The target is the translocase of chloroplast 159/132 membrane anchor domain-containing protein from rosids.

Target sequence: MAGFDIQNVGKQLAYILRGETKFKNFKRNKTTAGVSVTFLGENIVTGFKLEDQIALGKRLMLVGSTGTVRSQRVNAYWANLDVRHREADFPIGQVQSSLGLSLVKWRGDLALGANLQSQISV

Starting minibinder sequence: RRRRRRREDALLALKAYVAFQQGSDDDDDDDGRHHYRISINVFFLDLDDDDDGDDKYFVAFIMFQRRNKNGDEKTIIIIIFRRRR

Nothing here is measured; all structures and effects on binding are computed predictions.

Candidate 1 makes the binder replacements Asp27Glu, Arg33Gln and Glu73Asp. Asp27 has no stable partner, loop residue Arg33 rests against target Gln94, Ser121 and Val122, and Glu73 lies near target Asp5. Affinity is expected to stay about the same, so the starting sequence remains the working design. Gln33 forms a backbone hydrogen bond with target Val122, while Asp73 leaves the like-charge pairing unresolved.

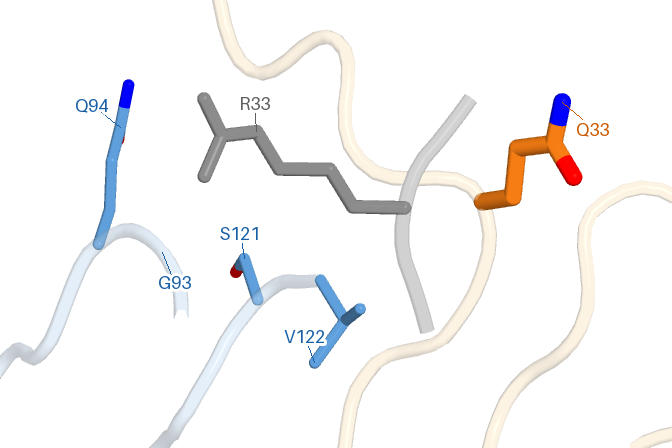
Arg33Gln near target Gln94, Ser121 and Val122, with the old side chain gray, the new one orange and target residues blue. Only one of the repeated predictions is pictured each time, with dashes for its possible hydrogen bonds; the text goes by what most predictions agree on, which may be fewer bonds.

Candidate 2 combines Ser24Val and Asp25Tyr, at helix positions that graze target Arg84, with Phe44Met, where the binder's first strand pairs with target Leu112. Predicted affinity holds level, and the candidate is set aside. Met44 keeps the pairing, which relies on backbone atoms.

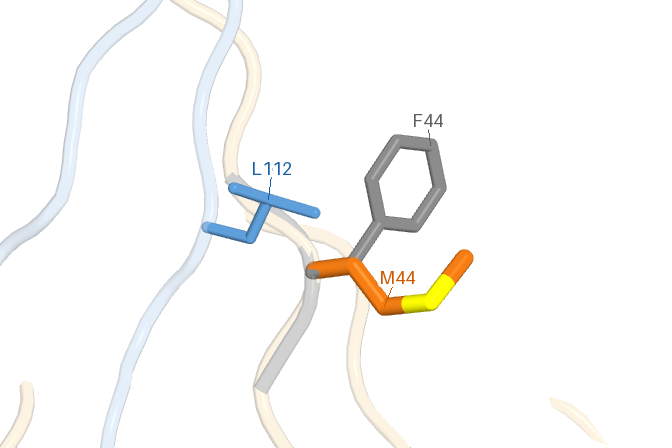
Phe44Met beside target Leu112.

Candidate 3 carries Ala13Ile, Leu45Phe and Asp46Arg. Helix residue Ala13 touches target Val74 and Trp106, Leu45 meets target Ala111, and Asp46 brushes target Asp109 and Leu110. The set is expected to enhance affinity and becomes the working design. Ile13 reaches target Val69, Val74 and Ala76, while the other two positions keep their partners. Better filling of this nonpolar patch is a plausible cause, although no replacement is tested alone.

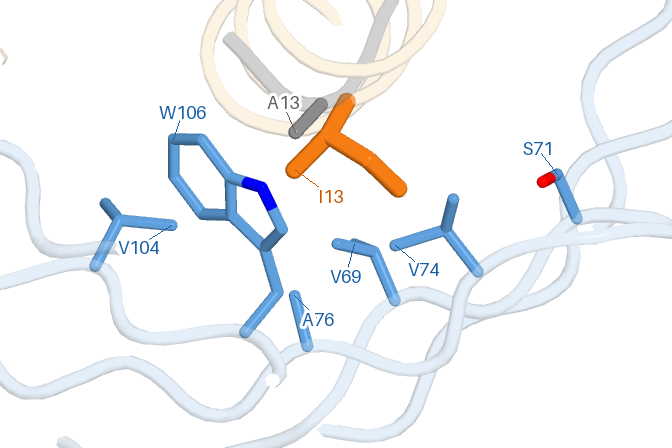
Ala13Ile among target Val69, Val74, Ala76 and Trp106.

Candidate 4 introduces Arg5Trp, Arg37Glu and Thr75Leu. Arg5 sits against the like-charged target Arg73, Arg37 contacts target Gln117 and Gln119, and third-strand Thr75 meets target Gln7 and Asn8. These replacements are expected to reduce affinity and are dropped. Trp5 removes a repulsion, but Glu37 shifts its hydrogen bond from target Gln119 to Gln117, and Leu75 loses backbone pairing with target Asn8. Disturbance of the third strand may outweigh the charge relief.

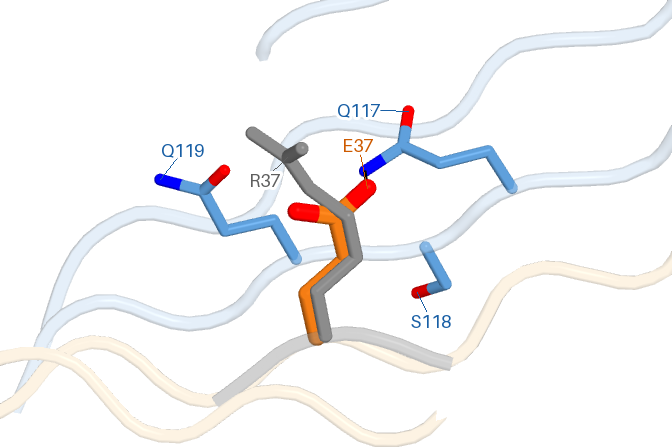
Arg37Glu beside target Gln117, Ser118 and Gln119.

Candidate 5 contains Phe20Trp, Gly23Ala and Ile76Thr. Helix residue Phe20 covers target Val35, Ser36 and Gly47 through Lys49, whereas Gly23 and Ile76 only skim target Arg18 and Asn8, respectively. Expected to enhance affinity, this becomes the working design. Trp20 extends to target Gly34 and Val69, Ala23 lies against target Asp5 and Arg18, and Thr76 pairs with the backbone of target Asn8 and Gly10. The target's glycines probably leave room for the larger ring, but all three replacements could contribute.

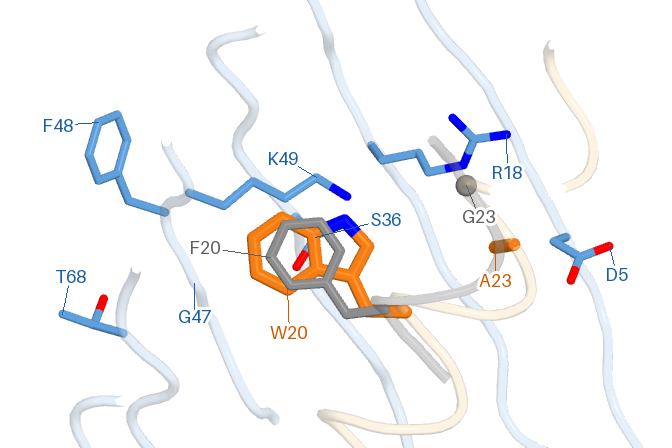
Phe20Trp and Gly23Ala with target Asp5, Arg18, Ser36, Gly47 and Lys49.

Candidate 6 alters the first strand through His34Asp, Ser39Ala and Asp48Asn. His34 pairs with target Val122, Ser39 touches target Gln117, and Asp48 has no lasting contact. No appreciable change in affinity is expected, and the working design stands. Asp34 and Ala39 preserve the existing contacts, and Asn48 only grazes target Asp109.

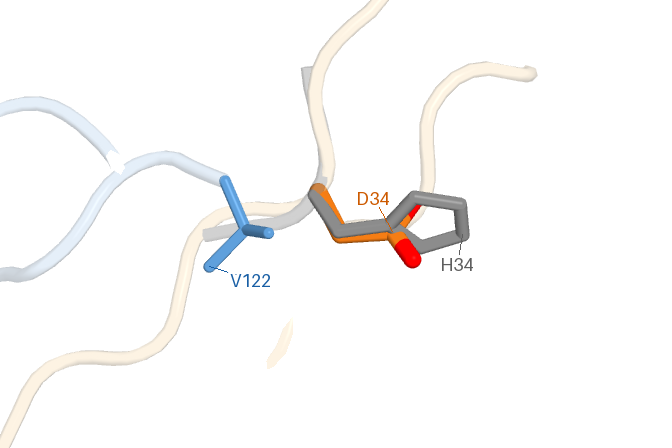
His34Asp beside target Val122.

In candidate 7, His34Ile and Ile40Val change residues paired with target Val122 and Leu116, and Asp72Leu removes a charge near target Asp5. The combination is expected to reduce affinity and is discarded. Both backbone pairings survive, though binder Asp28 loses its salt bridge to target Lys22 and binder Ser39 leaves target Gln117. These small shifts do not clearly explain the result.

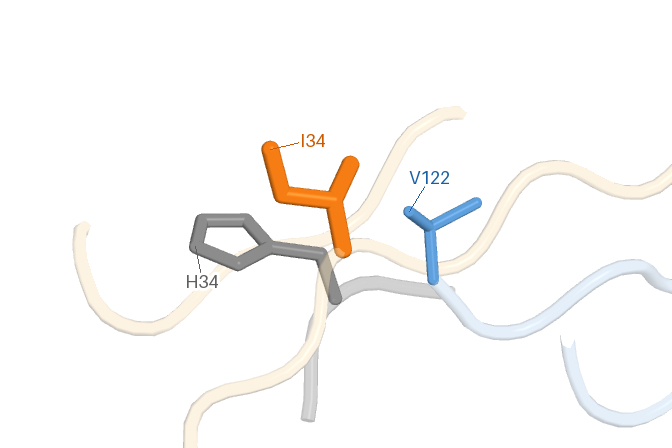
His34Ile beside target Val122.

Candidate 8 makes Tyr17Asp, Asp26Ser and Asp29Val. Helix residue Tyr17 leans on target Trp78, Asp26 is near target Asp5, and loop residue Asp29 hydrogen-bonds to target Gln119. The changes are expected to reduce affinity and are not kept. Asp17 scarcely reaches the tryptophan, and the other two positions disengage. Trading an aromatic ring for a short, charged group beside a nonpolar surface is the likeliest cost.

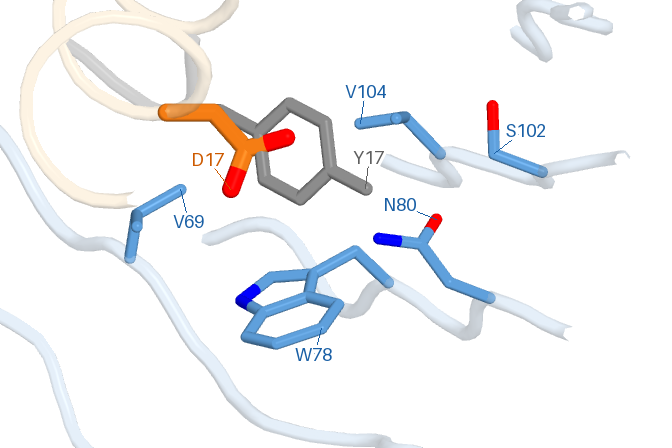
Tyr17Asp near target Trp78, Asn80 and Val104.

Candidate 9 brings together Asp28Glu, Ile38Phe and Val42Ala. Loop residue Asp28 forms the salt bridge with target Lys22, while Ile38 and Val42 pair with target Ser118 and Ala114. Expected affinity is similar, leaving the working design in place. The bridge and the side-chain contact with target Ala114 disappear, but both backbone pairings persist, suggesting that they matter more.

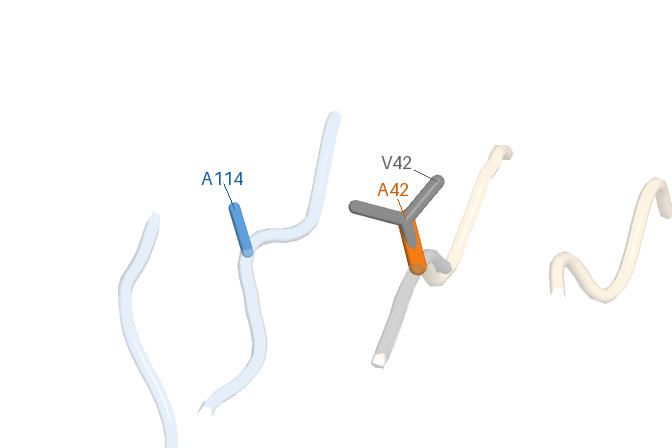
Val42Ala beside target Ala114.

Candidate 10 consists of Trp20Phe, Asp28Glu and Asn41Ile. Trp20 spans the patch around target Gly47, Asp28 bridges to target Lys22, and Asn41 skims target Ala114 and Asn115. This set is expected to reduce affinity and is rejected. Ile41 gains contact with target Asn115, but Phe20 no longer reaches target Gly34 or Val69. Because candidate 9 tolerates Asp28Glu and its lost bridge, the smaller ring is the leading suspect, consistent with candidate 5.

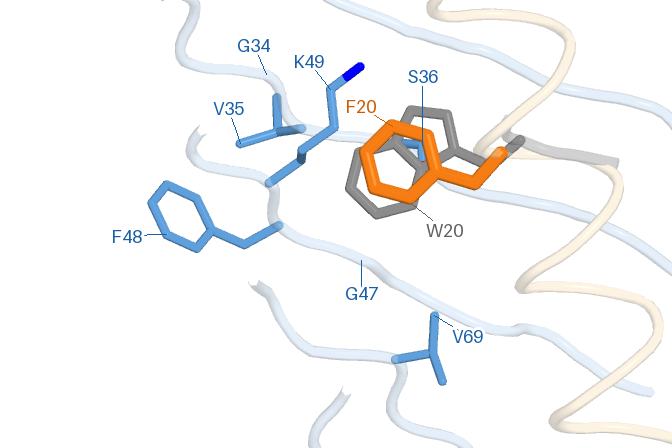
Trp20Phe with target Gly34, Ser36, Gly47, Lys49 and Val69.

Candidate 11 has Arg6Ser, Arg33Glu and Phe44His. Arg6 forms a salt bridge with target Asp109, Arg33 touches target Ser121 and Val122, and Phe44 pairs with target Leu112. With little effect expected on affinity, none is adopted. Glu33 and His44 bond through their backbones to target Val122 and Leu112, while Ser6 gives up a bridge that appears dispensable.

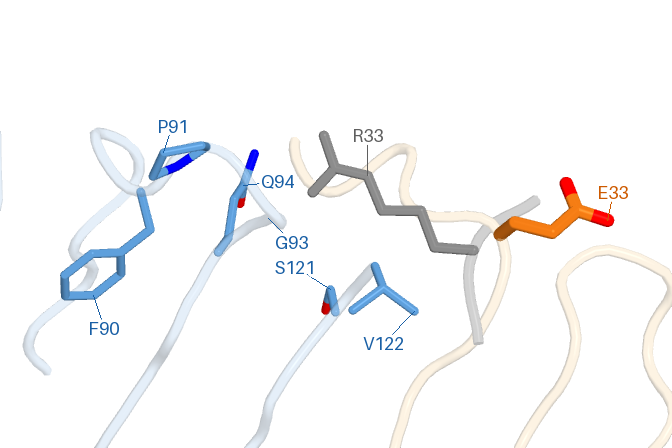
Arg33Glu near target Gln94, Ser121 and Val122.

Candidate 12 applies Ile13Leu, Tyr17Phe and Ser39Ala. Ile13 contacts target Val69 and Val74, Tyr17 meets target Trp78, and Ser39 meets target Gln117. Predicted affinity is essentially unchanged, and the working design stays. All these contacts remain, and Leu13 adds target Trp106. Nonpolar bulk at position 13 and a ring at 17 seem more important than exact branching or the tyrosine hydroxyl.

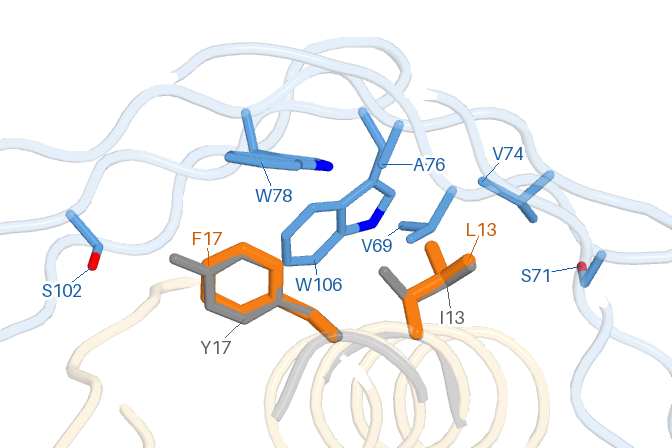
Ile13Leu and Tyr17Phe with target Val69, Val74, Trp78 and Trp106.

Candidate 13 carries Asp27Tyr, Arg37Lys and Phe44His. Asp27 bridges to target Arg18, Arg37 engages target Gln117 and Gln119, and Phe44 pairs with target Leu112. Affinity is expected to hold steady, and the set is left behind. Tyr27 finds target Gln96 and Gln119, Lys37 retains only packing against target Gln119, and His44 stays paired. Gains and losses may cancel.

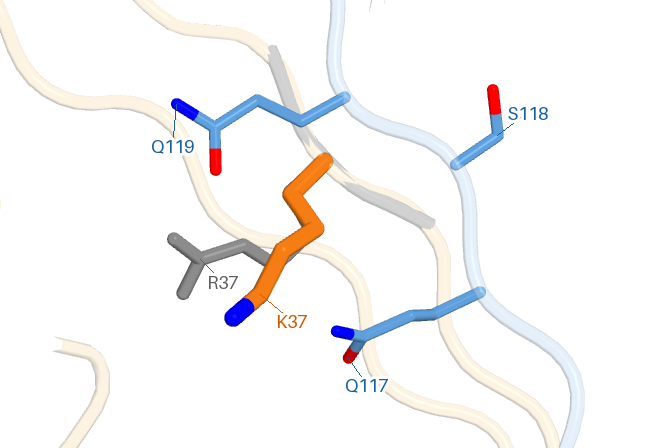
Arg37Lys beside target Gln117, Ser118 and Gln119.

Candidate 14 introduces Lys15Glu, Asp29Val and Arg33Lys. Lys15 and Asp29 hydrogen-bond to target Gln12 and Gln119, respectively, and Arg33 lies along target Ser121 and Val122. Again the expected affinity is comparable, so nothing carries forward. Both hydrogen bonds vanish, apparently at little cost, while Glu15 still touches target Val9 and Lys33 keeps the arginine's partners.

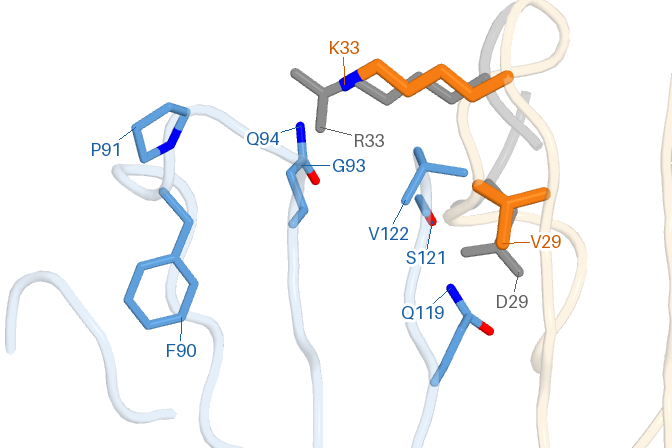
Arg33Lys and Asp29Val near target Gln119, Ser121 and Val122.

Candidate 15 combines Ala23Asp, Ser39Tyr and Ile78Thr. Ala23 sits against target Asp5 and Arg18, Ser39 against target Gln117, and third-strand Ile78 against target Val9 and Gly10. Together they are expected to reduce affinity and are dropped. Asp23 gains a salt bridge to target Arg18 but places its charge beside target Asp5. Tyr39 keeps its contact, whereas Thr78 largely withdraws. Repulsion, lost nonpolar packing or both could be responsible.

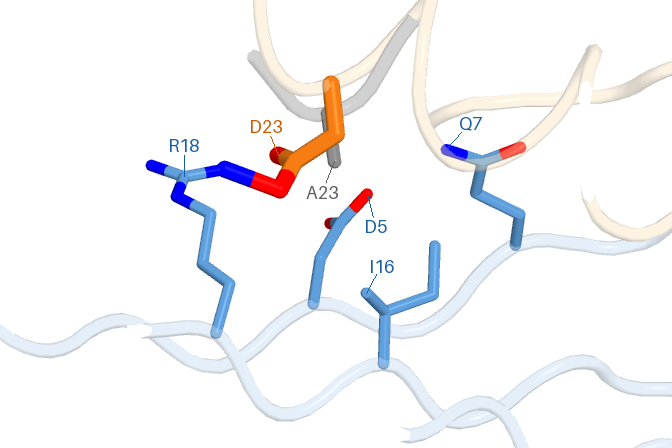
Ala23Asp among target Asp5, Gln7, Ile16 and Arg18.

Candidate 16 makes Asp28Lys, Phe44Tyr and Arg46His. The original residues, in order, bridge to target Lys22, pair with target Leu112, and brush target Asp109 and Leu110. The predicted effect on affinity is negligible, and the working design is retained. Lys28 approaches the like-charged target Arg18, but both strand positions keep their contacts, again suggesting tolerance at position 44.

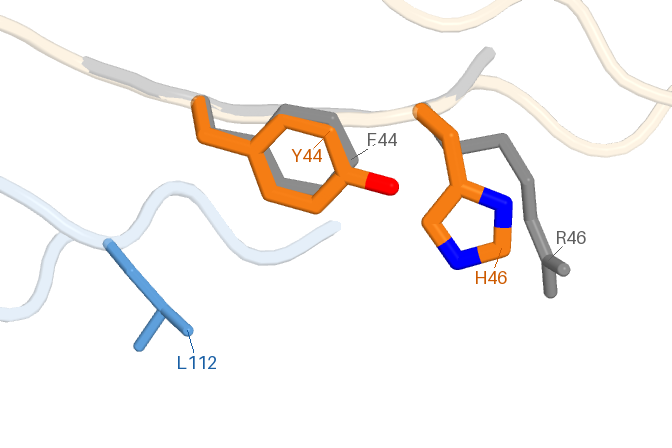
Phe44Tyr and Arg46His with target Leu112.

Candidate 17 contains Arg33Tyr, Tyr36Val and Thr75Asn. Arg33 touches target Ser121 and Val122, Tyr36 meets target Ile120 through both backbone and side chain, and Thr75 rests on target Asn8. Affinity is expected to remain much the same, and the set is not adopted. Tyr33 makes little contact, Val36 keeps only its backbone bond, and Asn75 hydrogen-bonds to target Asn8. Preserved strand pairing probably cushions the losses.

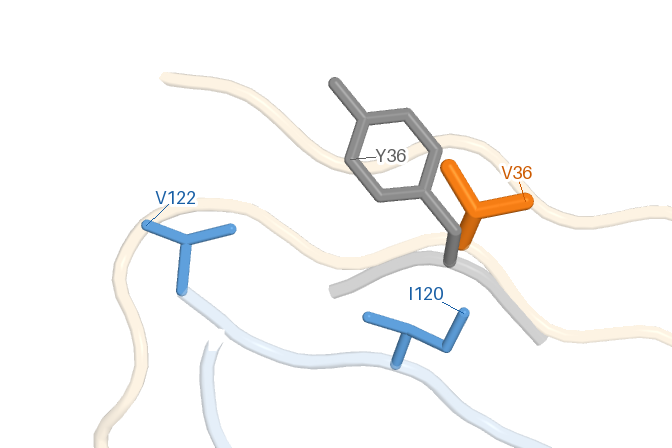
Tyr36Val near target Ile120 and Val122.

Candidate 18 applies Gln22Asn, His34Asp and Phe45Val. Helix residue Gln22 grazes target Gln7 and Gln117, His34 pairs with target Val122, and Phe45 covers target Ala111. The replacements are expected to enhance affinity and enter the working design. Asp34 stays paired and Asn22 and Val45 make only light contact, but binder Leu14 and Phe43 now reach target Ala111. The smaller valine may let these neighbors settle closer. His34Asp also occurs in the neutral candidate 6, which points toward the other two replacements without separating them.

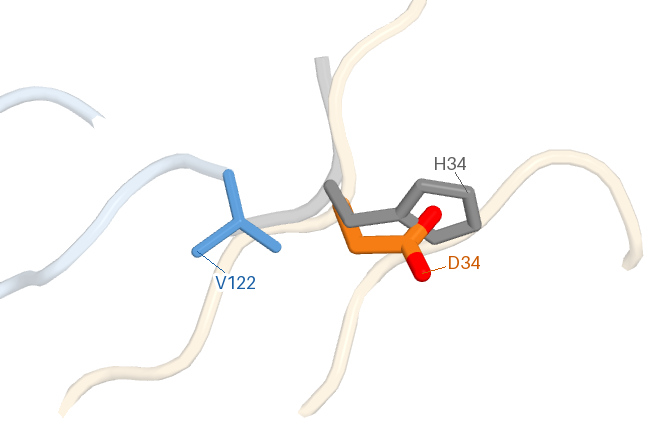
His34Asp next to target Val122.

Candidate 19 carries Asp25Lys, Arg37His and Ile78His. Asp25 bridges to target Arg84, Arg37 contacts target Gln117 and Gln119, and Ile78 lies on target Val9 and Gly10. The set is expected to reduce affinity and is discarded. Lys25 forms a different bridge, to target Asp82, and His37 still hydrogen-bonds to target Gln117, but His78 loses stable contact. As in candidate 15, a more polar residue at position 78 is a plausible cause.

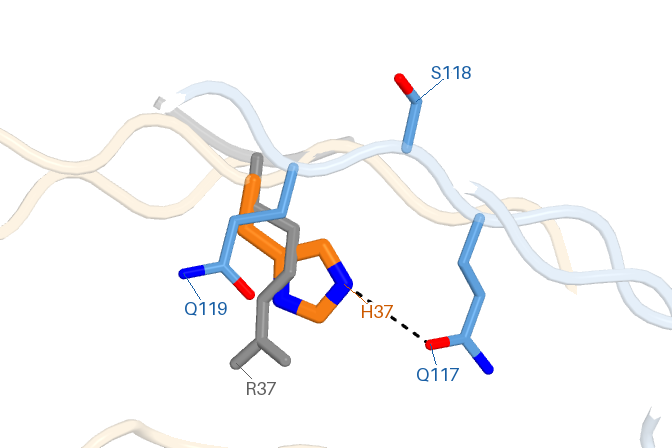
Arg37His beside target Gln117, Ser118 and Gln119.

Candidate 18 is the best design overall. Relative to the start it carries Ala13Ile, Phe20Trp, Gln22Asn, Gly23Ala, His34Asp, Leu45Val, Asp46Arg and Ile76Thr. Together these are expected to enhance affinity greatly, and the interface is predicted with confidence.

Final sequence: RRRRRRREDALLILKAYVAWQNASDDDDDDDGRDHYRISINVFFVRLDDDDDGDDKYFVAFIMFQRRNKNGDEKTTIIIIFRRRR

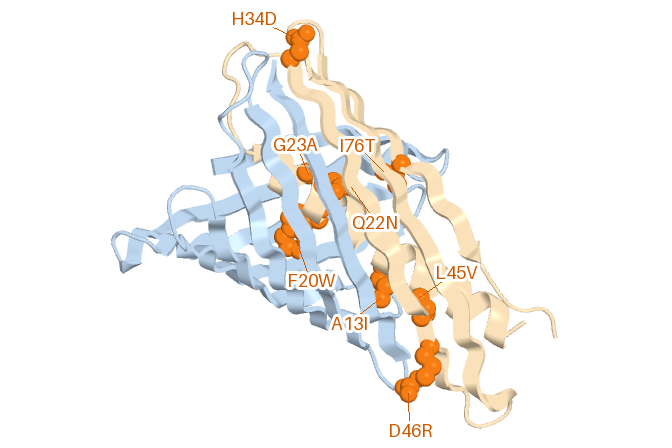
The final complex, with the target pale blue, the binder pale orange and side chains that differ from the start as orange spheres.

The predictions favor a binder that lays a nonpolar helix face across the target's sheet and pairs a strand with each of two edges. On the helix, they favor isoleucine or leucine at position 13 near target Val74 and Trp106, an aromatic ring at 17 against target Trp78, tryptophan at 20 over the patch around target Gly47, and a small, neutral alanine at 23 beside target Asp5 and Arg18. Because replacements are made in groups, each preference is an inference.

The binder's first strand pairs with target Leu110 through Val122 by backbone hydrogen bonds and accepts varied side chains, especially at position 44; the best design has a compact valine at 45. On the third strand, the predictions favor threonine at 76, paired with target Asn8 and Gly10, and a nonpolar isoleucine at 78 against target Val9. Salt bridges from binder positions 6 and 28 appear optional. The predictions argue against acidic residues at 17 or 23, a smaller ring at 20, polar residues at 78, and changes that disturb the third strand's pairing.